Client: The target is the insertion element IS150 protein InsJ-like helix-turn-helix domain-containing protein: MEKPTNQQYSFEIKKEVAERHRAGETAMDLAREFGLSSEQLVRAWSWKWRKGGDEALKPKPKGRPKGSVAPKPLSEEEKLRRQIARLEAENAYLKNCGT

The starting antibody Fv is: VH: EVQLQQSGPELVKPGASVKMSCKASGYDFLDSNMNWVKQSHGKSLEWIGRIVPIFDTTFYNQKFKGKATLTVDKSSRTAHMELRSLTSADSALYFCVRQLNIFSRAFDYWGQGTTVTVSS VL: DILLTQSPAILSVSPGERVSFSCRASQSISVKLHWYQQRTNGSPRLVIKYANLLVSGIPSRFSGSGSGTDFTLSINSVESEDIADYYCQQYSNSPLTFGGGTKLEIK

Predicted structure:
């Protein structure tokens, strides 16, 4: 496989990983279960969550240049992207958890 | 607020079938899995299975394959469980339960339960 | 199937005492265990997730510990509202299984 593209991970994945790491699951096991690119992501999310709670794990909005108008409500394309991300996360989890 | 409203109690004869409902509100029905749990008179809890509404797929405890059938109606945000070939062993309290999220198998919201009584 | 054994079946304590509930798994389940409280005529309520994380809205007198096969739910100063049945549940392996429960009573 050629180089994978970088992926943004959802808040739900980051929170689940951070909570389970805090509870005692290893970074290696969590990275494997969730298909993460590295164990270092687990440790980073766990640290952020301990320091700043849920808010620290939420995506920061990609900024427009200063002075731009706020974007419209969610477009149909944005709704579809959210559905795709949710489906991919659940599909990956179901595949990893077997039966 | 999240609510799971289950259908009322059922009094049925051996050999019959029942279909109970669980209407969900207060969250996006497609974002969480619906599970069903049996509680017998001895207060023991048994996981029956789950249905994944967005994929319309089911996973059953092997013990309940052939006994229980799980379905959903996405438009009315209602989950259903049908129990067939009822015996006195099926007399129990049946809960629908929401999974905390797609990754955790913790049950954060429980319906009030539907009592099934099988008597001749 | 993973068997979860809860002991004892009944705990009787005085108000203000510390109480501990035991759950033992038939094989290692890491921290993949949750605890529920069920009051008389009520539905179960999630109290502890992942063996040791307190659920939002649950009083801080509740705590959980353990990993592998031996797990403990504790209440450090029992109140009358804590009278209930308590269940552990594992999600390490399908099917999901529950312990047989421990009833908490006041003497």
């Amino acid at each position: 496989m050629e180089k994978p593209t970088n992926q943004q991970y959802s808040f739900e994945i980051k929170k689940e990983v951070a909570e389970r790491h805090r509870a005692g699951e290893t970074a290696m096991d969590l990275a494997r279960e969730f298909g993460l690119s590295s164990e270092q992501l687990v440790r980073a999310w766990s640290w952020k969550w301990r320091k700043g709670g849920d808010e620290a794990l939420k995506p920061k909005p990609k900024g427009r240049p200063k002075g731009s108008v706020a974007p419209k409500p969610l477009s149909e394309e944005e709704k579809l992207r959210r559905q795709i991300a949710r489906l991919e996360a659940e599909n990956a989890y179901l595949k990893n958890c077997g039966t | 607020e999240v609510q799971l409203q289950q259908s009322g109690p059922e009094l049925v004869k051996p050999g019959a079938s029942v279909k109970m409902s669980c209407k969900a509100s207060g969250y996006d029905f497609l974002d969480s899995n619906m599970n069903w749990v049996k509680q017998s008179h001895g207060k023991s809890l048994e996981w029956i299975g789950r249905i994944v509404p967005i994929f319309d797929t089911t996973f059953y405890n092997q013990k309940f394959k052939g006994k229980a059938t799980l379905t959903v109606d996405k438009s009315s945000r209602t989950a259903h469980m049908e129990l067939r070939s009822l015996t006195s062993a099926d007399s129990a309290l049946y809960f629908c339960v929401r999974q905390l999220n797609i990754f955790s198998r913790a049950f954060d919201y429980w319906g009030q339960g539907t009592t099934v009584t099988v008597s001749s | 199937d993973i068997l979860l054994t809860q002991s004892p079946a009944i705990l009787s304590v005085s108000p203000g005492e510390r109480v501990s509930f035991s759950c033992r798994a038939s094989q290692s389940i890491s921290v993949k265990l949750h605890w529920y409280q069920q009051r008389t005529n009520g539905s179960p309520r999630l109290v502890i997730k992942y063996a040791n994380l307190l659920v939002s809205g649950i009083p801080s007198r509740f705590s959980g510990s353990g990993s592998g096969t031996d797990f403990t739910l504790s209440i450090n100063s029992v109140e009358s509202e804590d009278i209930a049945d308590y269940y552990c549940q594992q999600y390490s392996n399908s099917p999901l299984t529950f312990g047989g429960g421990t009833k908490l009573e006041i003497k």

How does it sit?

Consultant: Every structure and binding change here is computed, not measured. Numbering is sequential along each chain; binder residues carry VH or VL, and the rest are the target's.

In CDR-H3, VH F103 lies against I13, E16, F34, A89 and Y93. CDR-H1 and CDR-H2 follow the helix from R86 to L94, while VL covers E16 through E25 and reaches E33.

Client: How do VH L30M and VL L53P rate for affinity? The first leucine grazes R86; the second rests on E19.

Consultant: Negative, the predictions say. No reliable pose emerges; proline may distort CDR-L2.

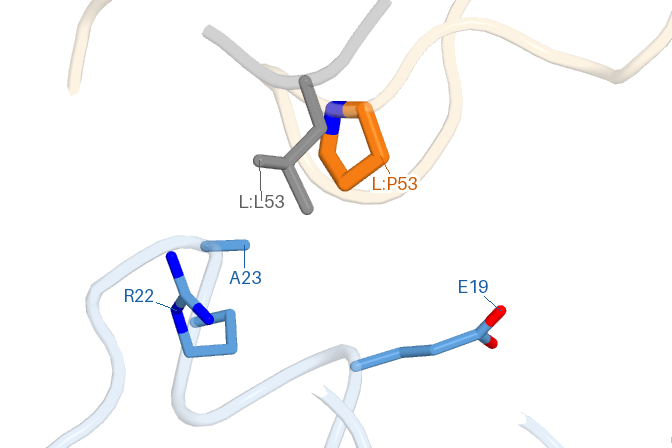
VL L53P is shown with the old side chain gray, the new one orange, and target E19, R22 and A23 blue. Each close-up shows one of several predicted models, with close polar atoms joined by dashes; the discussion ignores those that don't recur across predictions.

Client: What do VH I54M and VL Y50E do to the interaction? The isoleucine contacts L87; the tyrosine hydrogen-bonds to E16 and lies against E19 and R20.

Consultant: They are predicted to loosen it greatly, leaving no dependable pose. Glutamate plausibly repels E16 and E19 while sacrificing the ring's packing.

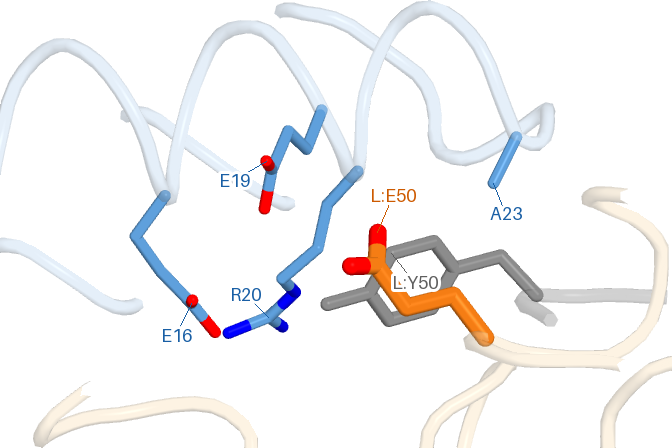
VL Y50E appears with target E16, E19, R20 and A23.

Client: Do VH N33H, VH V52Y and VL N52M affect binding? Both VH residues brush E90; VL N52 hydrogen-bonds to A23's backbone.

Consultant: They seem to: predicted binding weakens, and the pose is uncertain. Methionine cannot donate that bond, and the larger VH residues may crowd the helix.

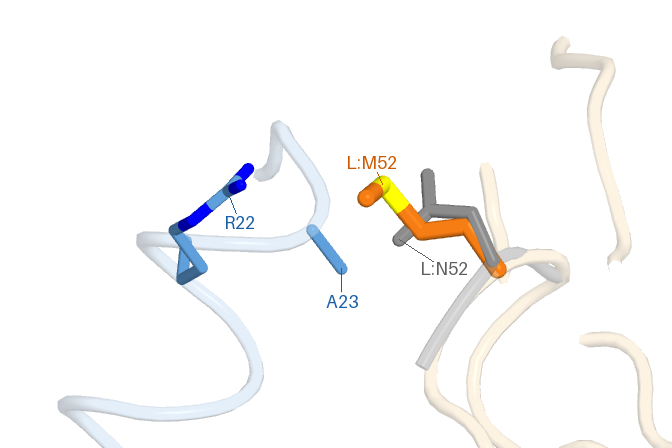
VL N52M appears with target R22 and A23.

Client: Rate VH D31S with VH I102V. The aspartate salt-bridges R86; the isoleucine touches A89 and E90.

Consultant: Null is the prediction, so the start remains the current lead. Serine loses the bridge, but valine meets E90 and L94, and VH D28 hydrogen-bonds to Q83, perhaps compensating.

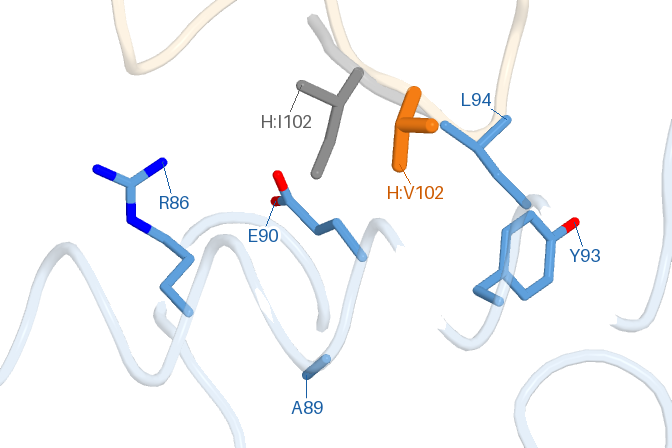
VH I102V appears with target A89, E90 and L94.

Client: Say what VH Q99K and VL K32R do. The glutamine has no stable contact; VL K32 pairs with E33 but sits near positive R20.

Consultant: They tighten the modelled interaction, and this mutant becomes the current lead. VH K99 hydrogen-bonds to T99's backbone, VL R32 bridges E25 and D29, and VH R105 takes over E33. Fuller pairing with this acidic patch may explain the gain.

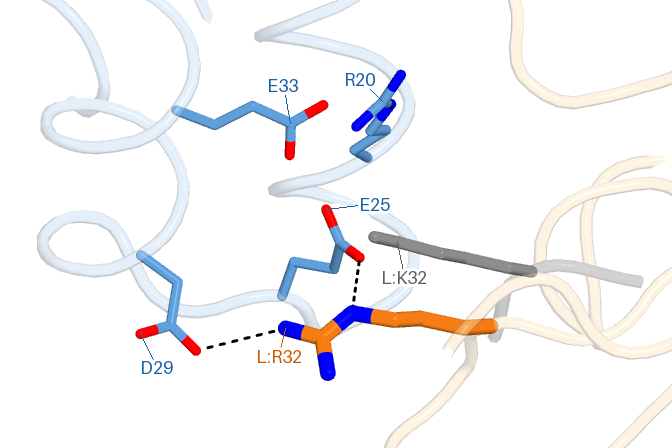
VL K32R appears with target R20, E25, D29 and E33.

Client: Tell me whether VH F103D and VL L96A matter. The phenylalanine contacts E12, I13, E16, F34 and Y93; the leucine, T99.

Consultant: They seem to: computed binding weakens sharply, with no credible pose. Aspartate probably suits this partly hydrophobic, partly acidic pocket poorly.

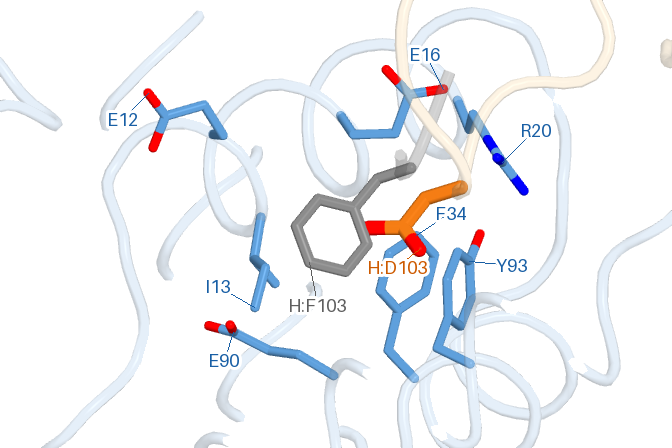
VH F103D is laid onto the earlier pose, with target I13, E16, F34 and Y93.

Client: How do VL N93R and VL S94L rate? Both old CDR-L3 residues skim T99.

Consultant: Null, by prediction, so neither is kept. In a shifted pose, arginine only grazes C97 and leucine L94. VH R50 gains a bridge to E90, perhaps offsetting lost CDR-H3 contacts.

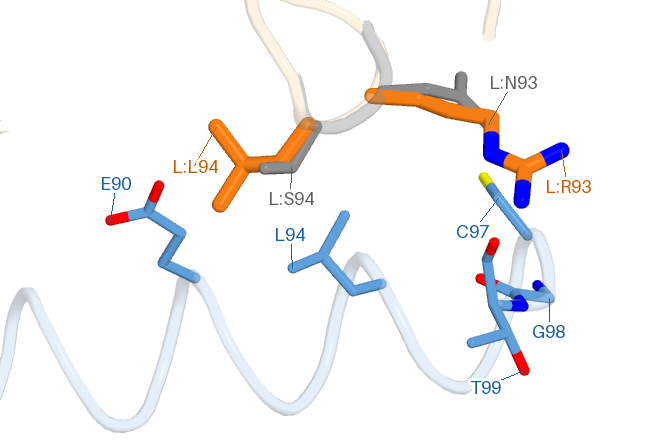
VL S94L and VL N93R appear with target L94, C97 and T99, the old binder laid onto the new pose.

Client: What do VH N33D, VH F55N and VH I102L do? Currently these positions brush L94, contact N91, and touch E90 and L94, respectively.

Consultant: They are expected to tighten the interaction, and all carry forward. The pose shifts: asparagine meets L87, leucine keeps E90, aspartate has no lasting partner, and VH F59 regains L94. Better seating on the helix is possible, but no single substitution earns the credit.

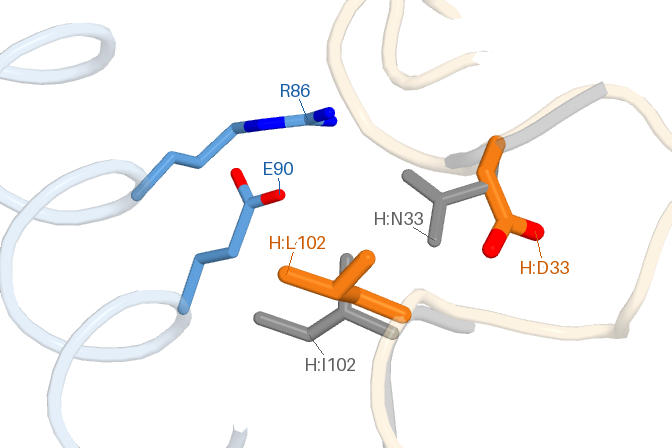
VH I102L and VH N33D appear with target R86 and E90, the old binder laid onto the new pose.

Client: Do VH S32R and VL V31I affect binding? The serine grazes R86; the valine rests on A23 and G24.

Consultant: Apparently: modelled binding weakens. Arginine finds no partner, and isoleucine contacts A23 and E25. Its bulk may disturb that loop, since E25 loses packing with VL R32 and a hydrogen bond with VL Y91.

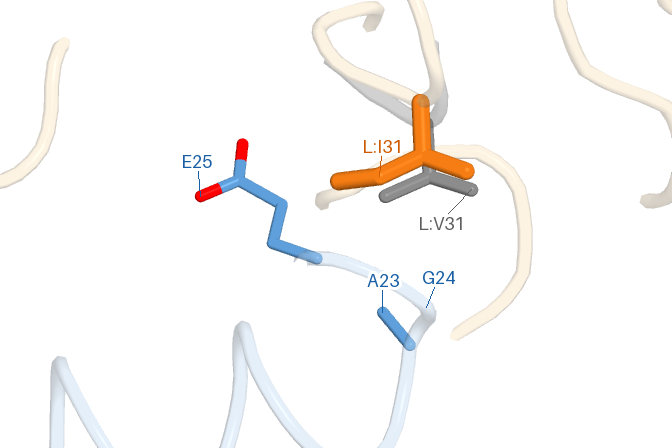
VL V31I appears with target A23, G24 and E25.

Client: Rate VH F59Y with VH R105W. The phenylalanine covers L94; the arginine lies against R20, bridges E33 and hydrogen-bonds to Y93.

Consultant: Strongly negative, as computed. Tyrosine merely brushes E90, and tryptophan leans on Y93. Losing the E33 bridge, along with VL R32's to D29, probably contributes.

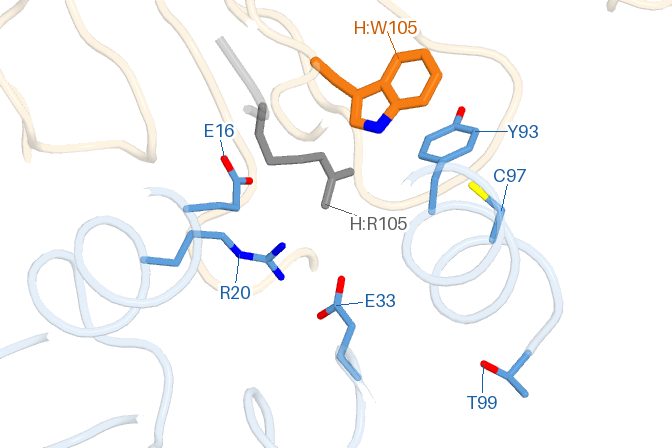
VH R105W appears with target R20, E33 and Y93.

Client: Say what VH N55S and VL Y91Q do. The asparagine touches L87; the tyrosine hydrogen-bonds to E25.

Consultant: Nothing notable; the predicted interaction holds and the current lead stays. Serine loses contact, and glutamine skims R20 and Y93. The shifted pose drops the E33 bridge, but new CDR-H3 hydrogen bonds to E16 and Y93 may compensate.

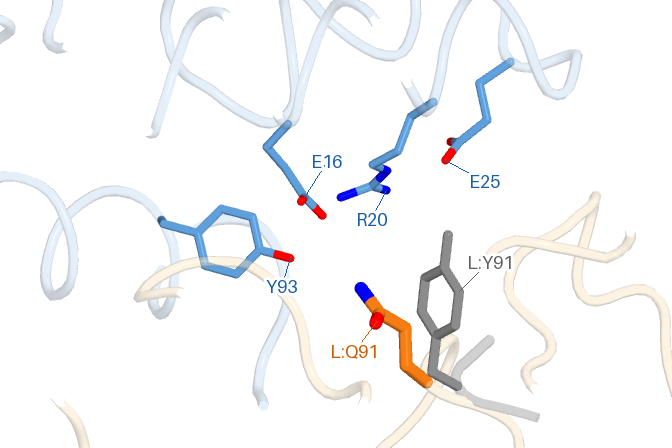
VL Y91Q appears with target R20, E25 and Y93.

Client: Do VH F103L and VH R105L change binding? The ring sits among I13, F34 and Y93; the arginine pairs with E33.

Consultant: They seem to: predicted binding falls steeply, without a trustworthy pose. Leucines presumably underfill the pocket, and they cannot pair with an acid.

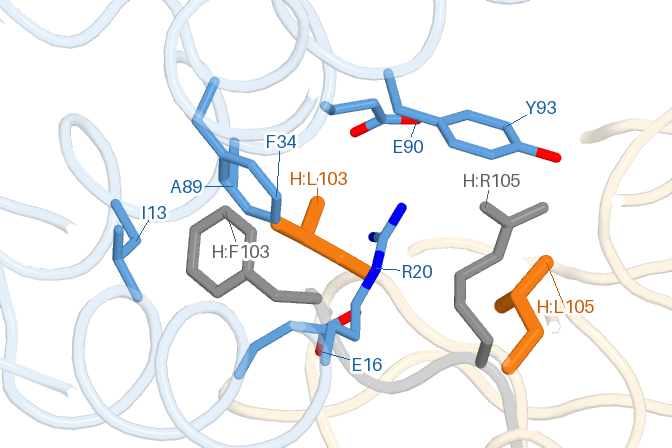
VH F103L and VH R105L appear with target I13, R20, F34 and Y93.

Client: Rate VH D33P, VH L102I and VL S94N. The aspartate has no stable contact, the leucine touches E90, and the serine T99.

Consultant: Negative is the prediction. The pose shifts, proline reaches L94, isoleucine keeps E90, and asparagine only grazes G98 and T99. These contacts don't clearly explain the loss.

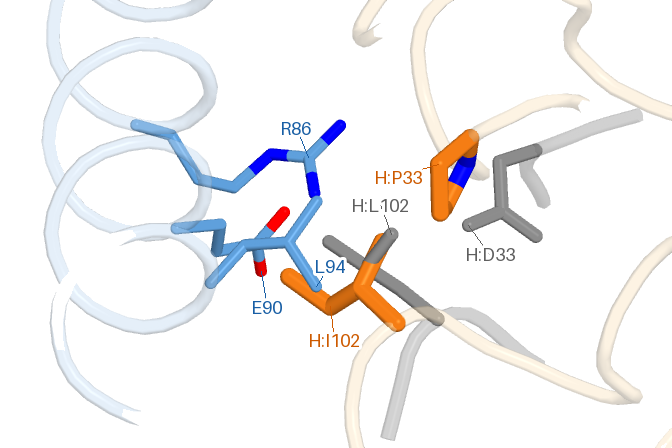
VH L102I and VH D33P appear with target R86, E90 and L94.

Client: What do VL L53M and VL Y91F do? The leucine lies on E19 and A23; the tyrosine bonds to E25.

Consultant: They tighten the computed interaction, and this mutant becomes the current lead. In a shifted pose, methionine also reaches W49, while phenylalanine settles against R20. Broader packing plausibly outweighs the lost hydrogen bond.

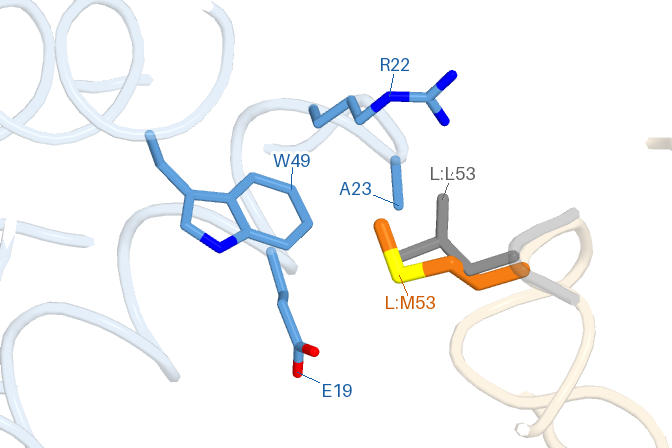
VL L53M appears with target E19, A23 and W49.

Client: On this background, do VH D33P, VH L102I and VL S94N affect binding? The aspartate remains unengaged, the leucine brushes Y93, and the serine contacts G98.

Consultant: They seem to: predicted binding weakens again. Proline has no steady partner, isoleucine meets E90, and asparagine T99. VH R50 loses its hydrogen bond to C97's backbone, possibly reflecting altered loop shape.

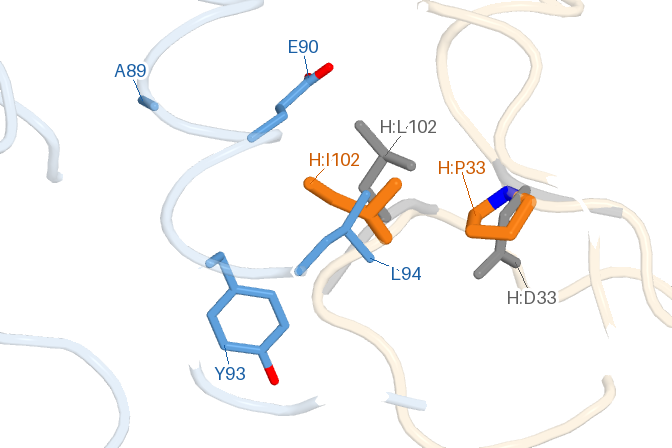
VH L102I and VH D33P appear with target E90, Y93 and L94.

Client: Rate VH S104G, VH R105Y and VL Y50T. The serine skims E16, the arginine holds E33 and T99, and VL Y50 engages E16, E19 and R20.

Consultant: Strongly negative, by prediction, with no reliable pose. Tyrosine cannot replace the salt bridge, threonine is probably too short, and glycine may slacken CDR-H3.

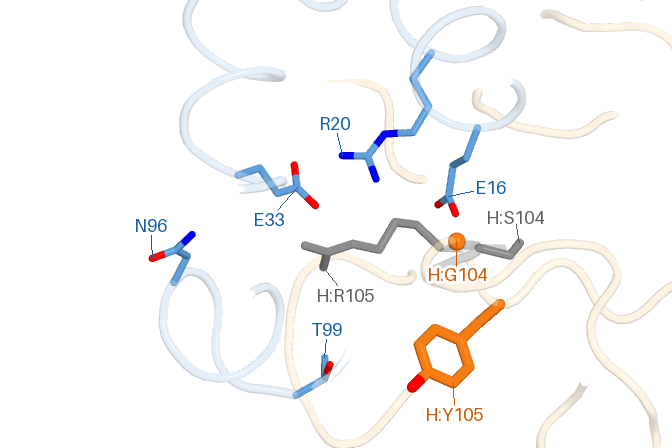
VH R105Y and VH S104G appear with target E16, R20, E33 and T99.

Client: Which design comes out best?

Consultant: The one combining VH N33D, VH F55N, VH Q99K, VH I102L, VL K32R, VL L53M and VL Y91F: VH: EVQLQQSGPELVKPGASVKMSCKASGYDFLDSDMNWVKQSHGKSLEWIGRIVPINDTTFYNQKFKGKATLTVDKSSRTAHMELRSLTSADSALYFCVRKLNLFSRAFDYWGQGTTVTVSS VL: DILLTQSPAILSVSPGERVSFSCRASQSISVRLHWYQQRTNGSPRLVIKYANMLVSGIPSRFSGSGSGTDFTLSINSVESEDIADYYCQQFSNSPLTFGGGTKLEIK

It is predicted to bind far better than the start, with moderate confidence in its interface.

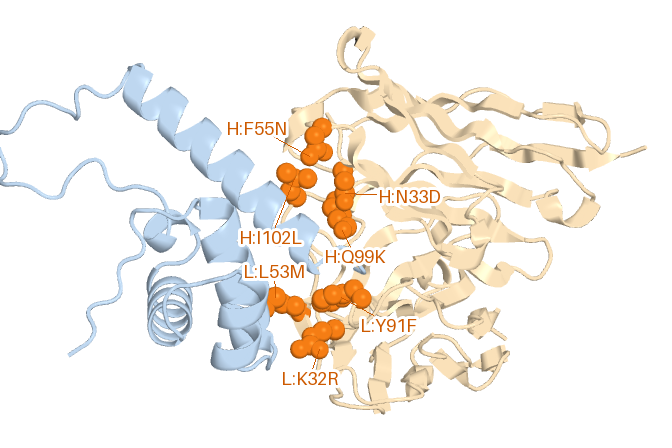
The final complex shows the target pale blue, the binder pale orange, and side chains changed from the start as orange spheres.

Client: What does this target want from a binder?

Consultant: Substitutions come in groups here, so individual roles are inferred. The predictions favor aromatic rings at VH F103, against I13 and F34, and VL Y50, beside E16, E19 and R20. They favor arginines, VH R105 and VL R32, facing acidic E33, E25 and D29, plus nonpolar packing from VL M53 on W49 and VL F91 on R20.

They disfavor replacing VH F103, VH R105 or VL Y50, since every such mutant fares far worse. Putting acids beside E16, proline at VL 53 or VH 33, or extra bulk at VL 31 also looks best avoided.